Minibinder design against a Bacteroidota VCBS repeat-containing protein

The target is a VCBS repeat-containing protein from Bacteroidota.

Target sequence: MTKLTTNIFICLLLTILSCNQSPRQEKITDITADTLTSTDNSLEKESFKQVVDSSPNELLEFLPTNYSILNATSGDLNLDGINDYILVLKKNDEDSLFFVSDGPEKRPLLILIRDKNNKLKLVRRNDNTVYCFGCGGIMGDPFMGITIKNGYFSVEHYGGSAWRWTRIITYKYSKKDNEWFLHKDGSESFYVFEPENVESKIKTTKDFGKVKFEEFDIYKEDE

Starting binder: MSSRIAEIRARLREYRRSGGNPAVRRSFIRFLFRVARPDDDFDDDDETYALARKTRRMLMAAQP

All structures and binding outcomes described here are computed predictions, not measurements.

Trial 1. If we introduce R37F, predicted binding stays about the same. Binder Arg37 sits in a loop against target Lys149, bringing positive charges together. Phenylalanine removes that pairing and lies across target Thr147, Lys149, Tyr152 and Ser154, while a shift in pose brings binder Pro38 onto target Ile168. These contacts look favorable and do not explain the lack of gain. The starting design remains the current lead.

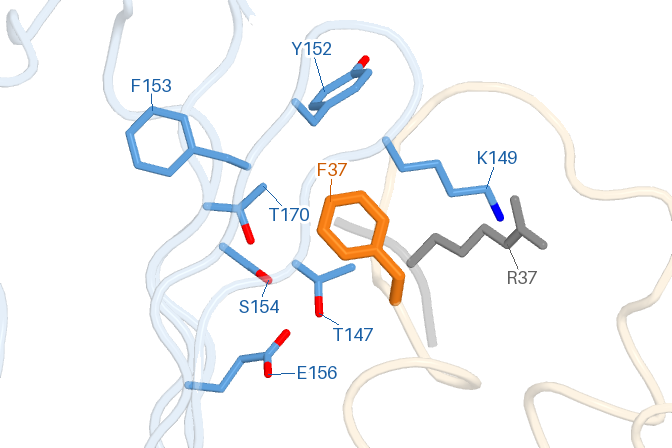
R37F beside target Thr147, Lys149, Tyr152 and Ser154, with the old side chain gray, the new one orange and target residues blue. Here and below, any dashes link polar atoms that lie close in one sampled model; the description keeps to bonds found in a majority of the models.

Trial 2. Under R56P, R57Y and A62G, predicted affinity goes down sharply, and the mutations are dropped. All lie in helix 3, where the current lead's Arg57 rests on target Phe190 and Val198 and hydrogen bonds to the backbone of target Pro195. Binder Arg56 only grazes the target, and the Ala62 backbone bonds to target Arg164. The variant cannot be placed reliably. Proline and glycine may destabilize the helix, but their effects cannot be separated from the loss of Arg57.

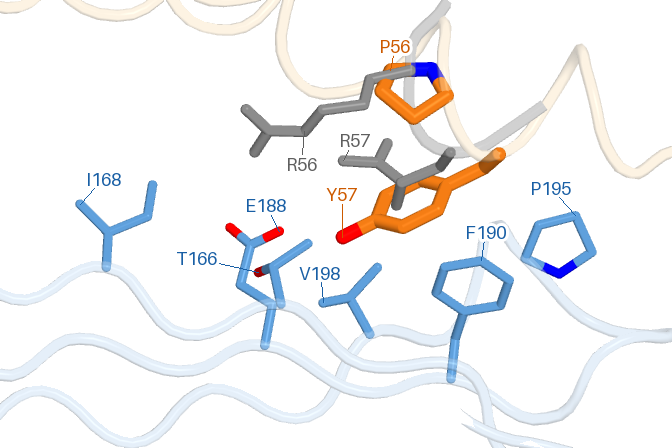
R57Y and R56P laid onto the earlier pose, near target Glu188, Phe190, Pro195 and Val198.

Trial 3. With P22D, R26P and D39L, modelled binding suffers badly, so the current lead stands. Its Arg26, in helix 2, hydrogen bonds to the target backbone at Asp141 and Phe143 and leans on target Met144. Binder Asp39 touches target Tyr152, while Pro22 has no regular partner. No dependable complex emerges for the variant. Proline at 26 is a plausible cause, since it lacks arginine's hydrogen bond donors and strains a helix.

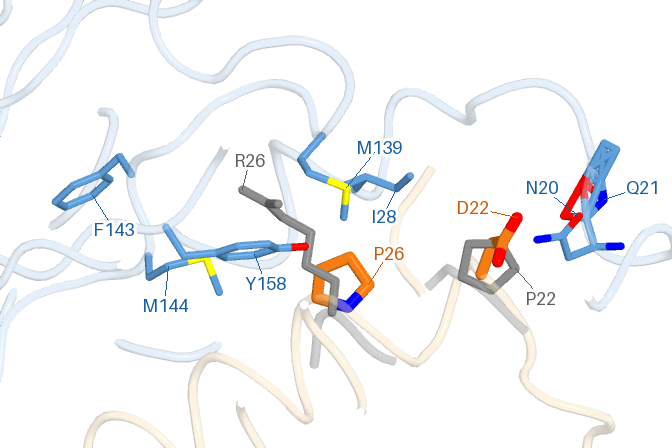
R26P and P22D laid onto the earlier pose, near target Met139, Phe143, Met144 and Tyr158.

Trial 4. In comparison to the current lead, the binder carrying D41Y, M60V and P64M shows a large loss of predicted affinity and is set aside. Binder Met60, in helix 3, nestles among target Tyr158, Arg164, Trp165, Thr166 and Phe190. In the binder's loops, Asp41 hydrogen bonds to target Tyr152, and Pro64 meets target Ile138 and Met139. Valine may be too short to replace methionine, though the variant offers no trustworthy pose to check.

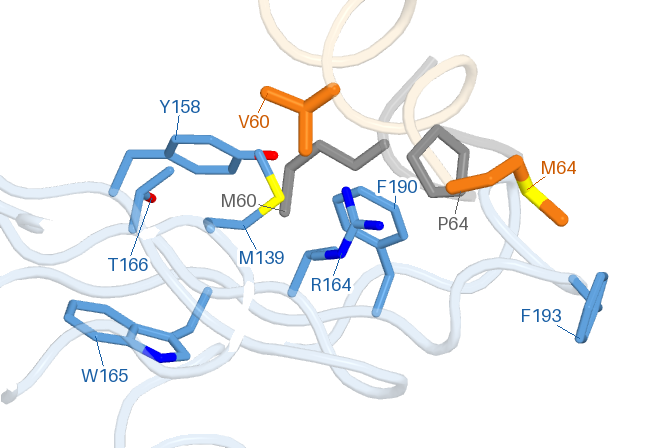
M60V and P64M with target Met139, Tyr158, Arg164 and Phe190.

Trial 5. P38R likely leaves complex formation about unchanged and is not kept. Binder Pro38 lies in a loop against target Thr147, Ser154 and Thr170, whereas arginine finds no lasting partner. The pose shifts, also separating binder Arg37 from target Lys149. Relief of that repulsion may offset the lost contacts.

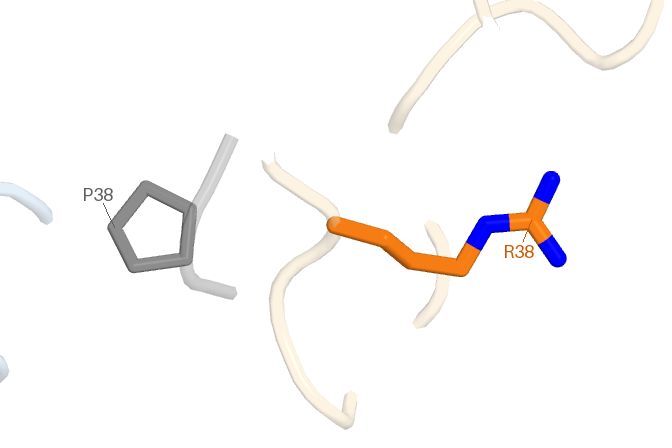
P38R, with the old binder laid onto the new pose and no target residue near enough to draw.

Trial 6. If we introduce E7W and R37Y, we see looser predicted binding, and neither mutation is retained. In helix 1, binder Trp7 reaches target Leu43, where glutamate had no stable contact. Binder Tyr37 removes the like-charge pairing and touches target Thr147, Lys149 and Ser154 in a shifted pose. The contacts do not account for the decline, a reminder that added aromatic contact need not help.

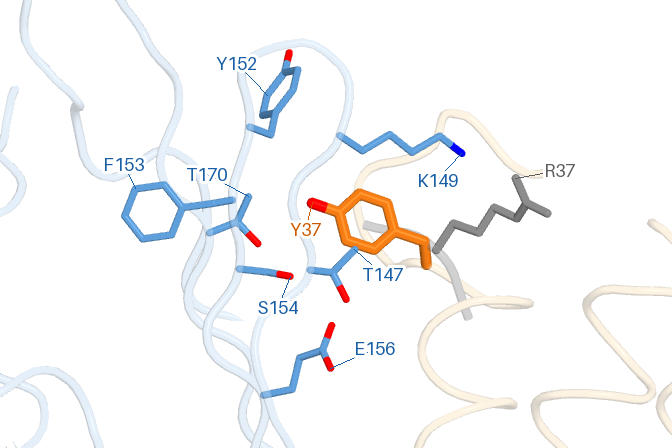
R37Y with target Thr147, Lys149, Tyr152 and Ser154.

Trial 7. Under E7R, R30V and D39A, computed affinity falls steeply, and the current lead stays. Binder position 7 has no consistent contact before or after. Arg30, in helix 2, lies against target Met144, which valine only brushes, and binder Ile29 also loses Met144 as the pose shifts. Binder Ala39 merely skims target Tyr152, where aspartate sat closely. The shorter side chains probably leave these surfaces poorly covered, but no mutation is isolated.

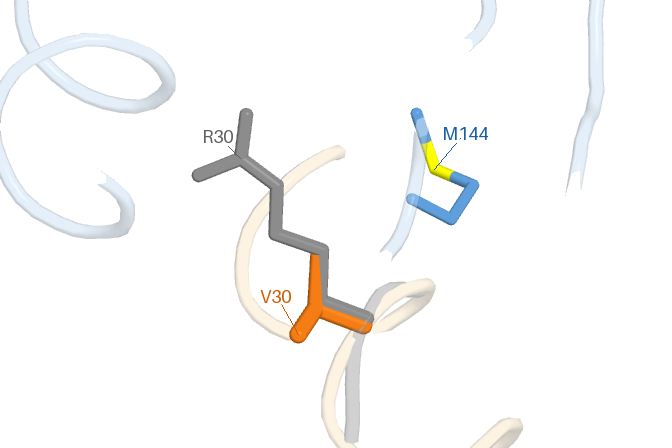
R30V beside target Met144, with the old binder laid onto the new pose.

Trial 8. As for P22I, R25A and Q63V, predicted binding suffers greatly, and all are discarded. Binder Pro22 and Arg25 in helix 2, and Gln63 in the tail, make no persistent target contact, yet the variant has no reliable bound position. Lost contacts cannot explain this; an effect on the binder's own shape is possible.

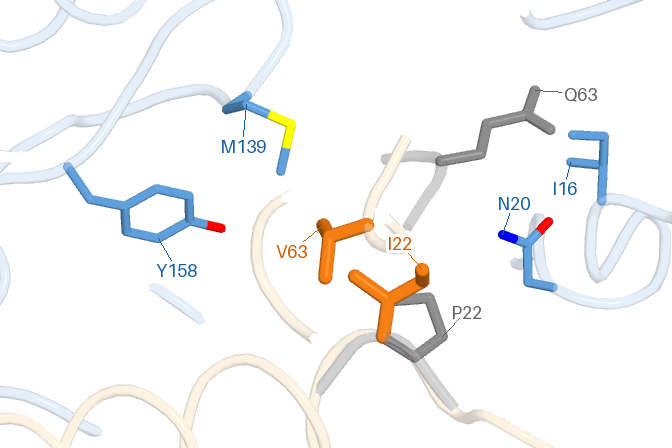
Q63V and P22I laid onto the earlier pose, near target Ile16, Asn20, Met139 and Tyr158.

Trial 9. Compared with the current lead, the binder carrying E7Y and R26Y shows a severe loss of modelled affinity and is not pursued. Its placement on the target is uncertain. Since binder Glu7 has no regular contact to lose, suspicion falls on position 26, where tyrosine is unlikely to reproduce arginine's hydrogen bonds to the backbone of target Asp141 and Phe143.

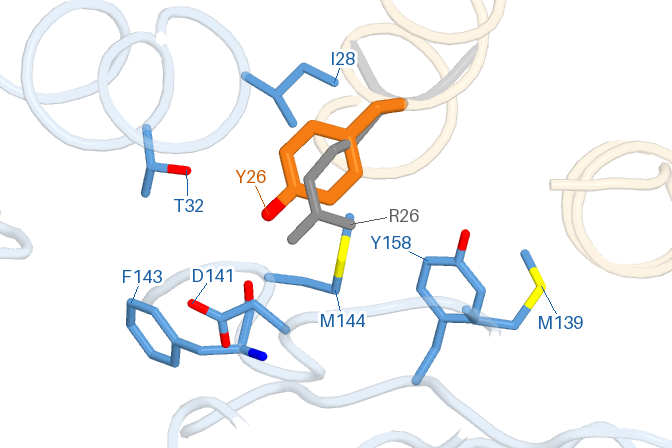
R26Y laid onto the earlier pose, near target Asp141, Phe143 and Met144.

Trial 10. D41Y is predicted to favor complex formation, and this variant becomes the current lead. The binder loop residue trades its hydrogen bond with target Tyr152 for contact with target Ile168, a nonpolar partner suited to an aromatic ring. The binder adopts a different pose, so the gain may come from the wider rearrangement. The result also suggests that M60V, P64M or the combination lies behind the loss in trial 4.

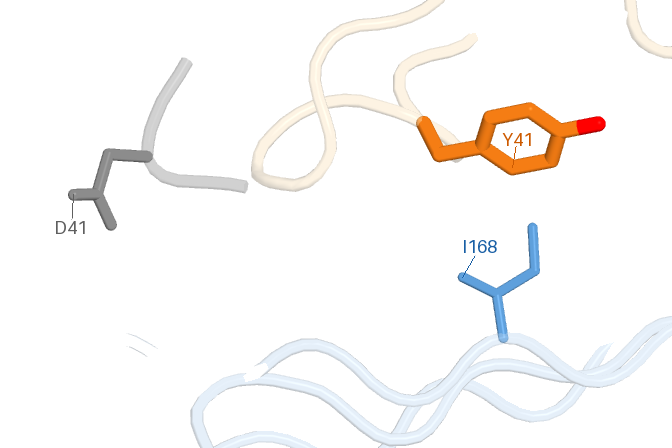
D41Y beside target Ile168, with the old binder laid onto the new pose.

Trial 11. If we introduce R26P, R37S and R57Q, we expect far looser binding, so only D41Y carries on. In the current lead, Arg26 touches target Met144 and Arg37 touches target Lys149. Binder Arg57 forms a salt bridge with target Glu188 and also engages Phe190, Pro195 and Val198. The variant yields no credible pose. Glutamine lacks the charge for that bridge and proline may distort helix 2, so either could contribute.

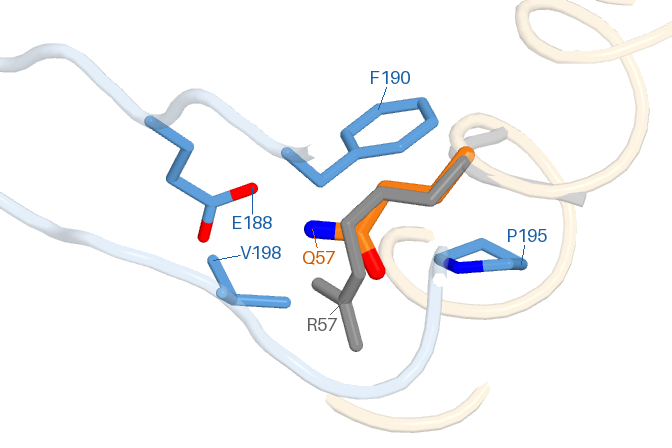
R57Q laid onto the earlier pose, near target Glu188, Phe190, Pro195 and Val198.

Trial 12. Under R30K, F31Y and M60I, predicted affinity goes up, and all three join the current lead. Binder Lys30 keeps contact with target Met144 but gives up arginine's salt bridge to target Asp30, and binder Tyr31 just grazes target Leu43. Binder Ile60 retains target Tyr158, Arg164 and Phe190 while losing Met139 and Trp165. As the pose shifts, the binder's Ala61 backbone bonds to target Arg164 and its Gln63 meets target Tyr158, although its Arg56 leaves target Thr166. Isoleucine may let the end of helix 3 settle better, but the credit belongs to the set.

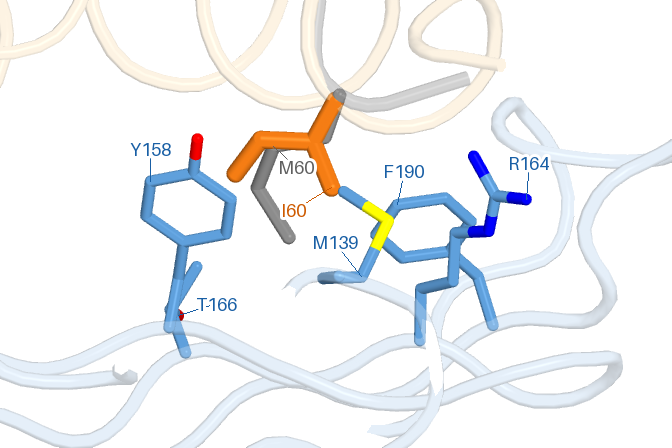
M60I among target Met139, Tyr158, Arg164 and Phe190, with the old binder laid onto the new pose.

Trial 13. With the reversion Y41D, computed binding is essentially unaffected, and Tyr41 stays. In the current lead this tyrosine no longer holds a target contact, and aspartate restores the hydrogen bond to target Tyr152 with a shift in pose. The advantage of tyrosine in trial 10 therefore seems to depend on the surrounding sequence and pose.

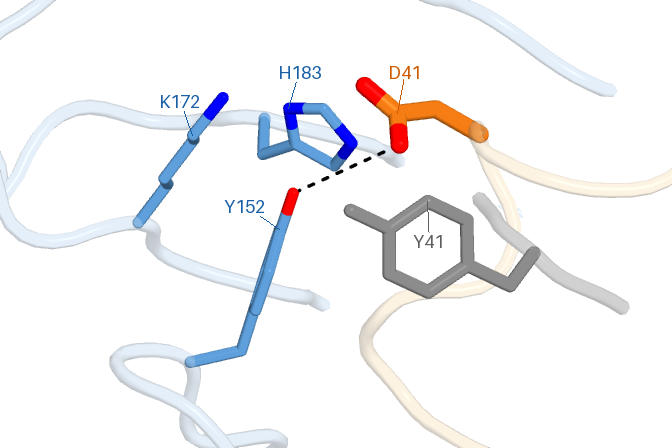
Y41D near target Tyr152, Lys172 and His183, with the old binder laid onto the new pose.

Trial 14. Relative to the current lead, the binder carrying R26W and I60N shows a large loss of predicted affinity and is rejected. It has no convincing bound arrangement. Tryptophan probably cannot mimic the bond from binder Arg26 to the backbone of target Phe143. Polar asparagine also seems a poor substitute for isoleucine against the rings of target Tyr158 and Phe190. Either or both may be responsible.

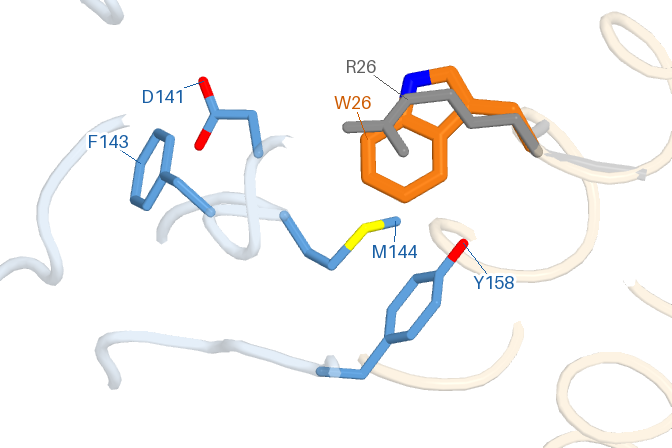
R26W laid onto the earlier pose, near target Asp141, Phe143, Met144 and Tyr158.

Trial 15. K30R, R34Q and Q63M together likely disfavor complex formation, leaving the current lead in place. Binder position 30 still touches target Met144, and position 34, also in helix 2, remains marginal. Binder Met63 keeps glutamine's contacts with target Met139, Tyr158 and Arg164, except for the hydrogen bond to Tyr158. That loss may matter more than what the shifted pose adds: binder Arg37 against target Thr147, and a hydrogen bond between binder Asp39 and target Thr170.

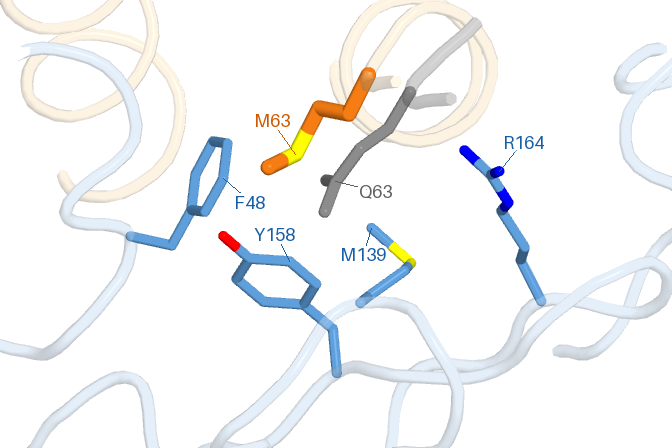
Q63M with target Met139, Tyr158 and Arg164.

Trial 16. If we introduce R34M and R37F, we see tighter predicted binding, and both are kept. Binder Met34 settles on target Thr147, which arginine only brushed. Binder Phe37 spreads over target Thr147, Lys149, Tyr152 and Ser154, removing the like-charge pairing. In the shifted pose, binder Lys30 gains a salt bridge to target Glu156 and hydrogen bonds to target Thr147 and the Ile146 backbone. Since R37F alone makes little difference in trial 1, the gain may rely on Met34 or on earlier changes such as R30K.

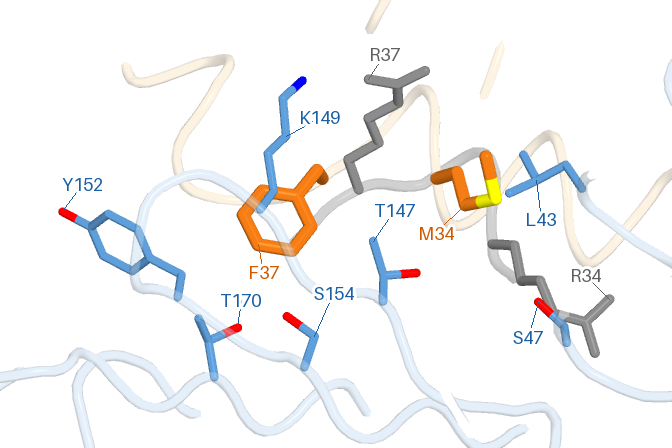
R37F and R34M with target Thr147, Lys149, Tyr152 and Ser154.

The best design is the trial 16 variant, which carries R30K, F31Y, R34M, R37F, D41Y and M60I. It is predicted to bind far better than the start, and its interface is modelled with confidence.

Final binder: MSSRIAEIRARLREYRRSGGNPAVRRSFIKYLFMVAFPDDYFDDDDETYALARKTRRMLIAAQP

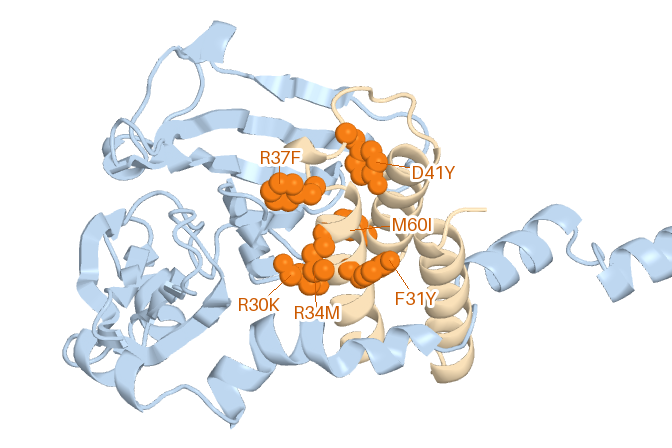
The whole final complex, with the target pale blue, the binder pale orange and side chains that differ from the start as orange spheres.

The predictions favor a binder that covers the target's strands with nonpolar side chains and adds well-placed positive charges. On binder helix 2, that means arginine at 26 for the backbone of target Phe143, isoleucine at 29 and phenylalanine at 33 (neither varied here) over target Met144 and Tyr158, and lysine at 30 for target Glu156. Binder Met34 and Phe37 are favored together over the target patch around Thr147 and Lys149.

On helix 3, the favored design directs Arg53, Arg56 and Arg57 toward target Glu188 and places a sizeable aliphatic residue, isoleucine, at 60 against target Tyr158 and Phe190. The nearby binder backbone bonds to target Arg164, and binder Gln63 supplies a hydrogen bond to target Tyr158. Binder position 41 appears more tolerant.

The predictions argue against proline within these helices, replacing Arg26 or Arg57, small or polar residues at 60, and valine at 30. These cautions come from combined mutations, so each is an inference about the individual position.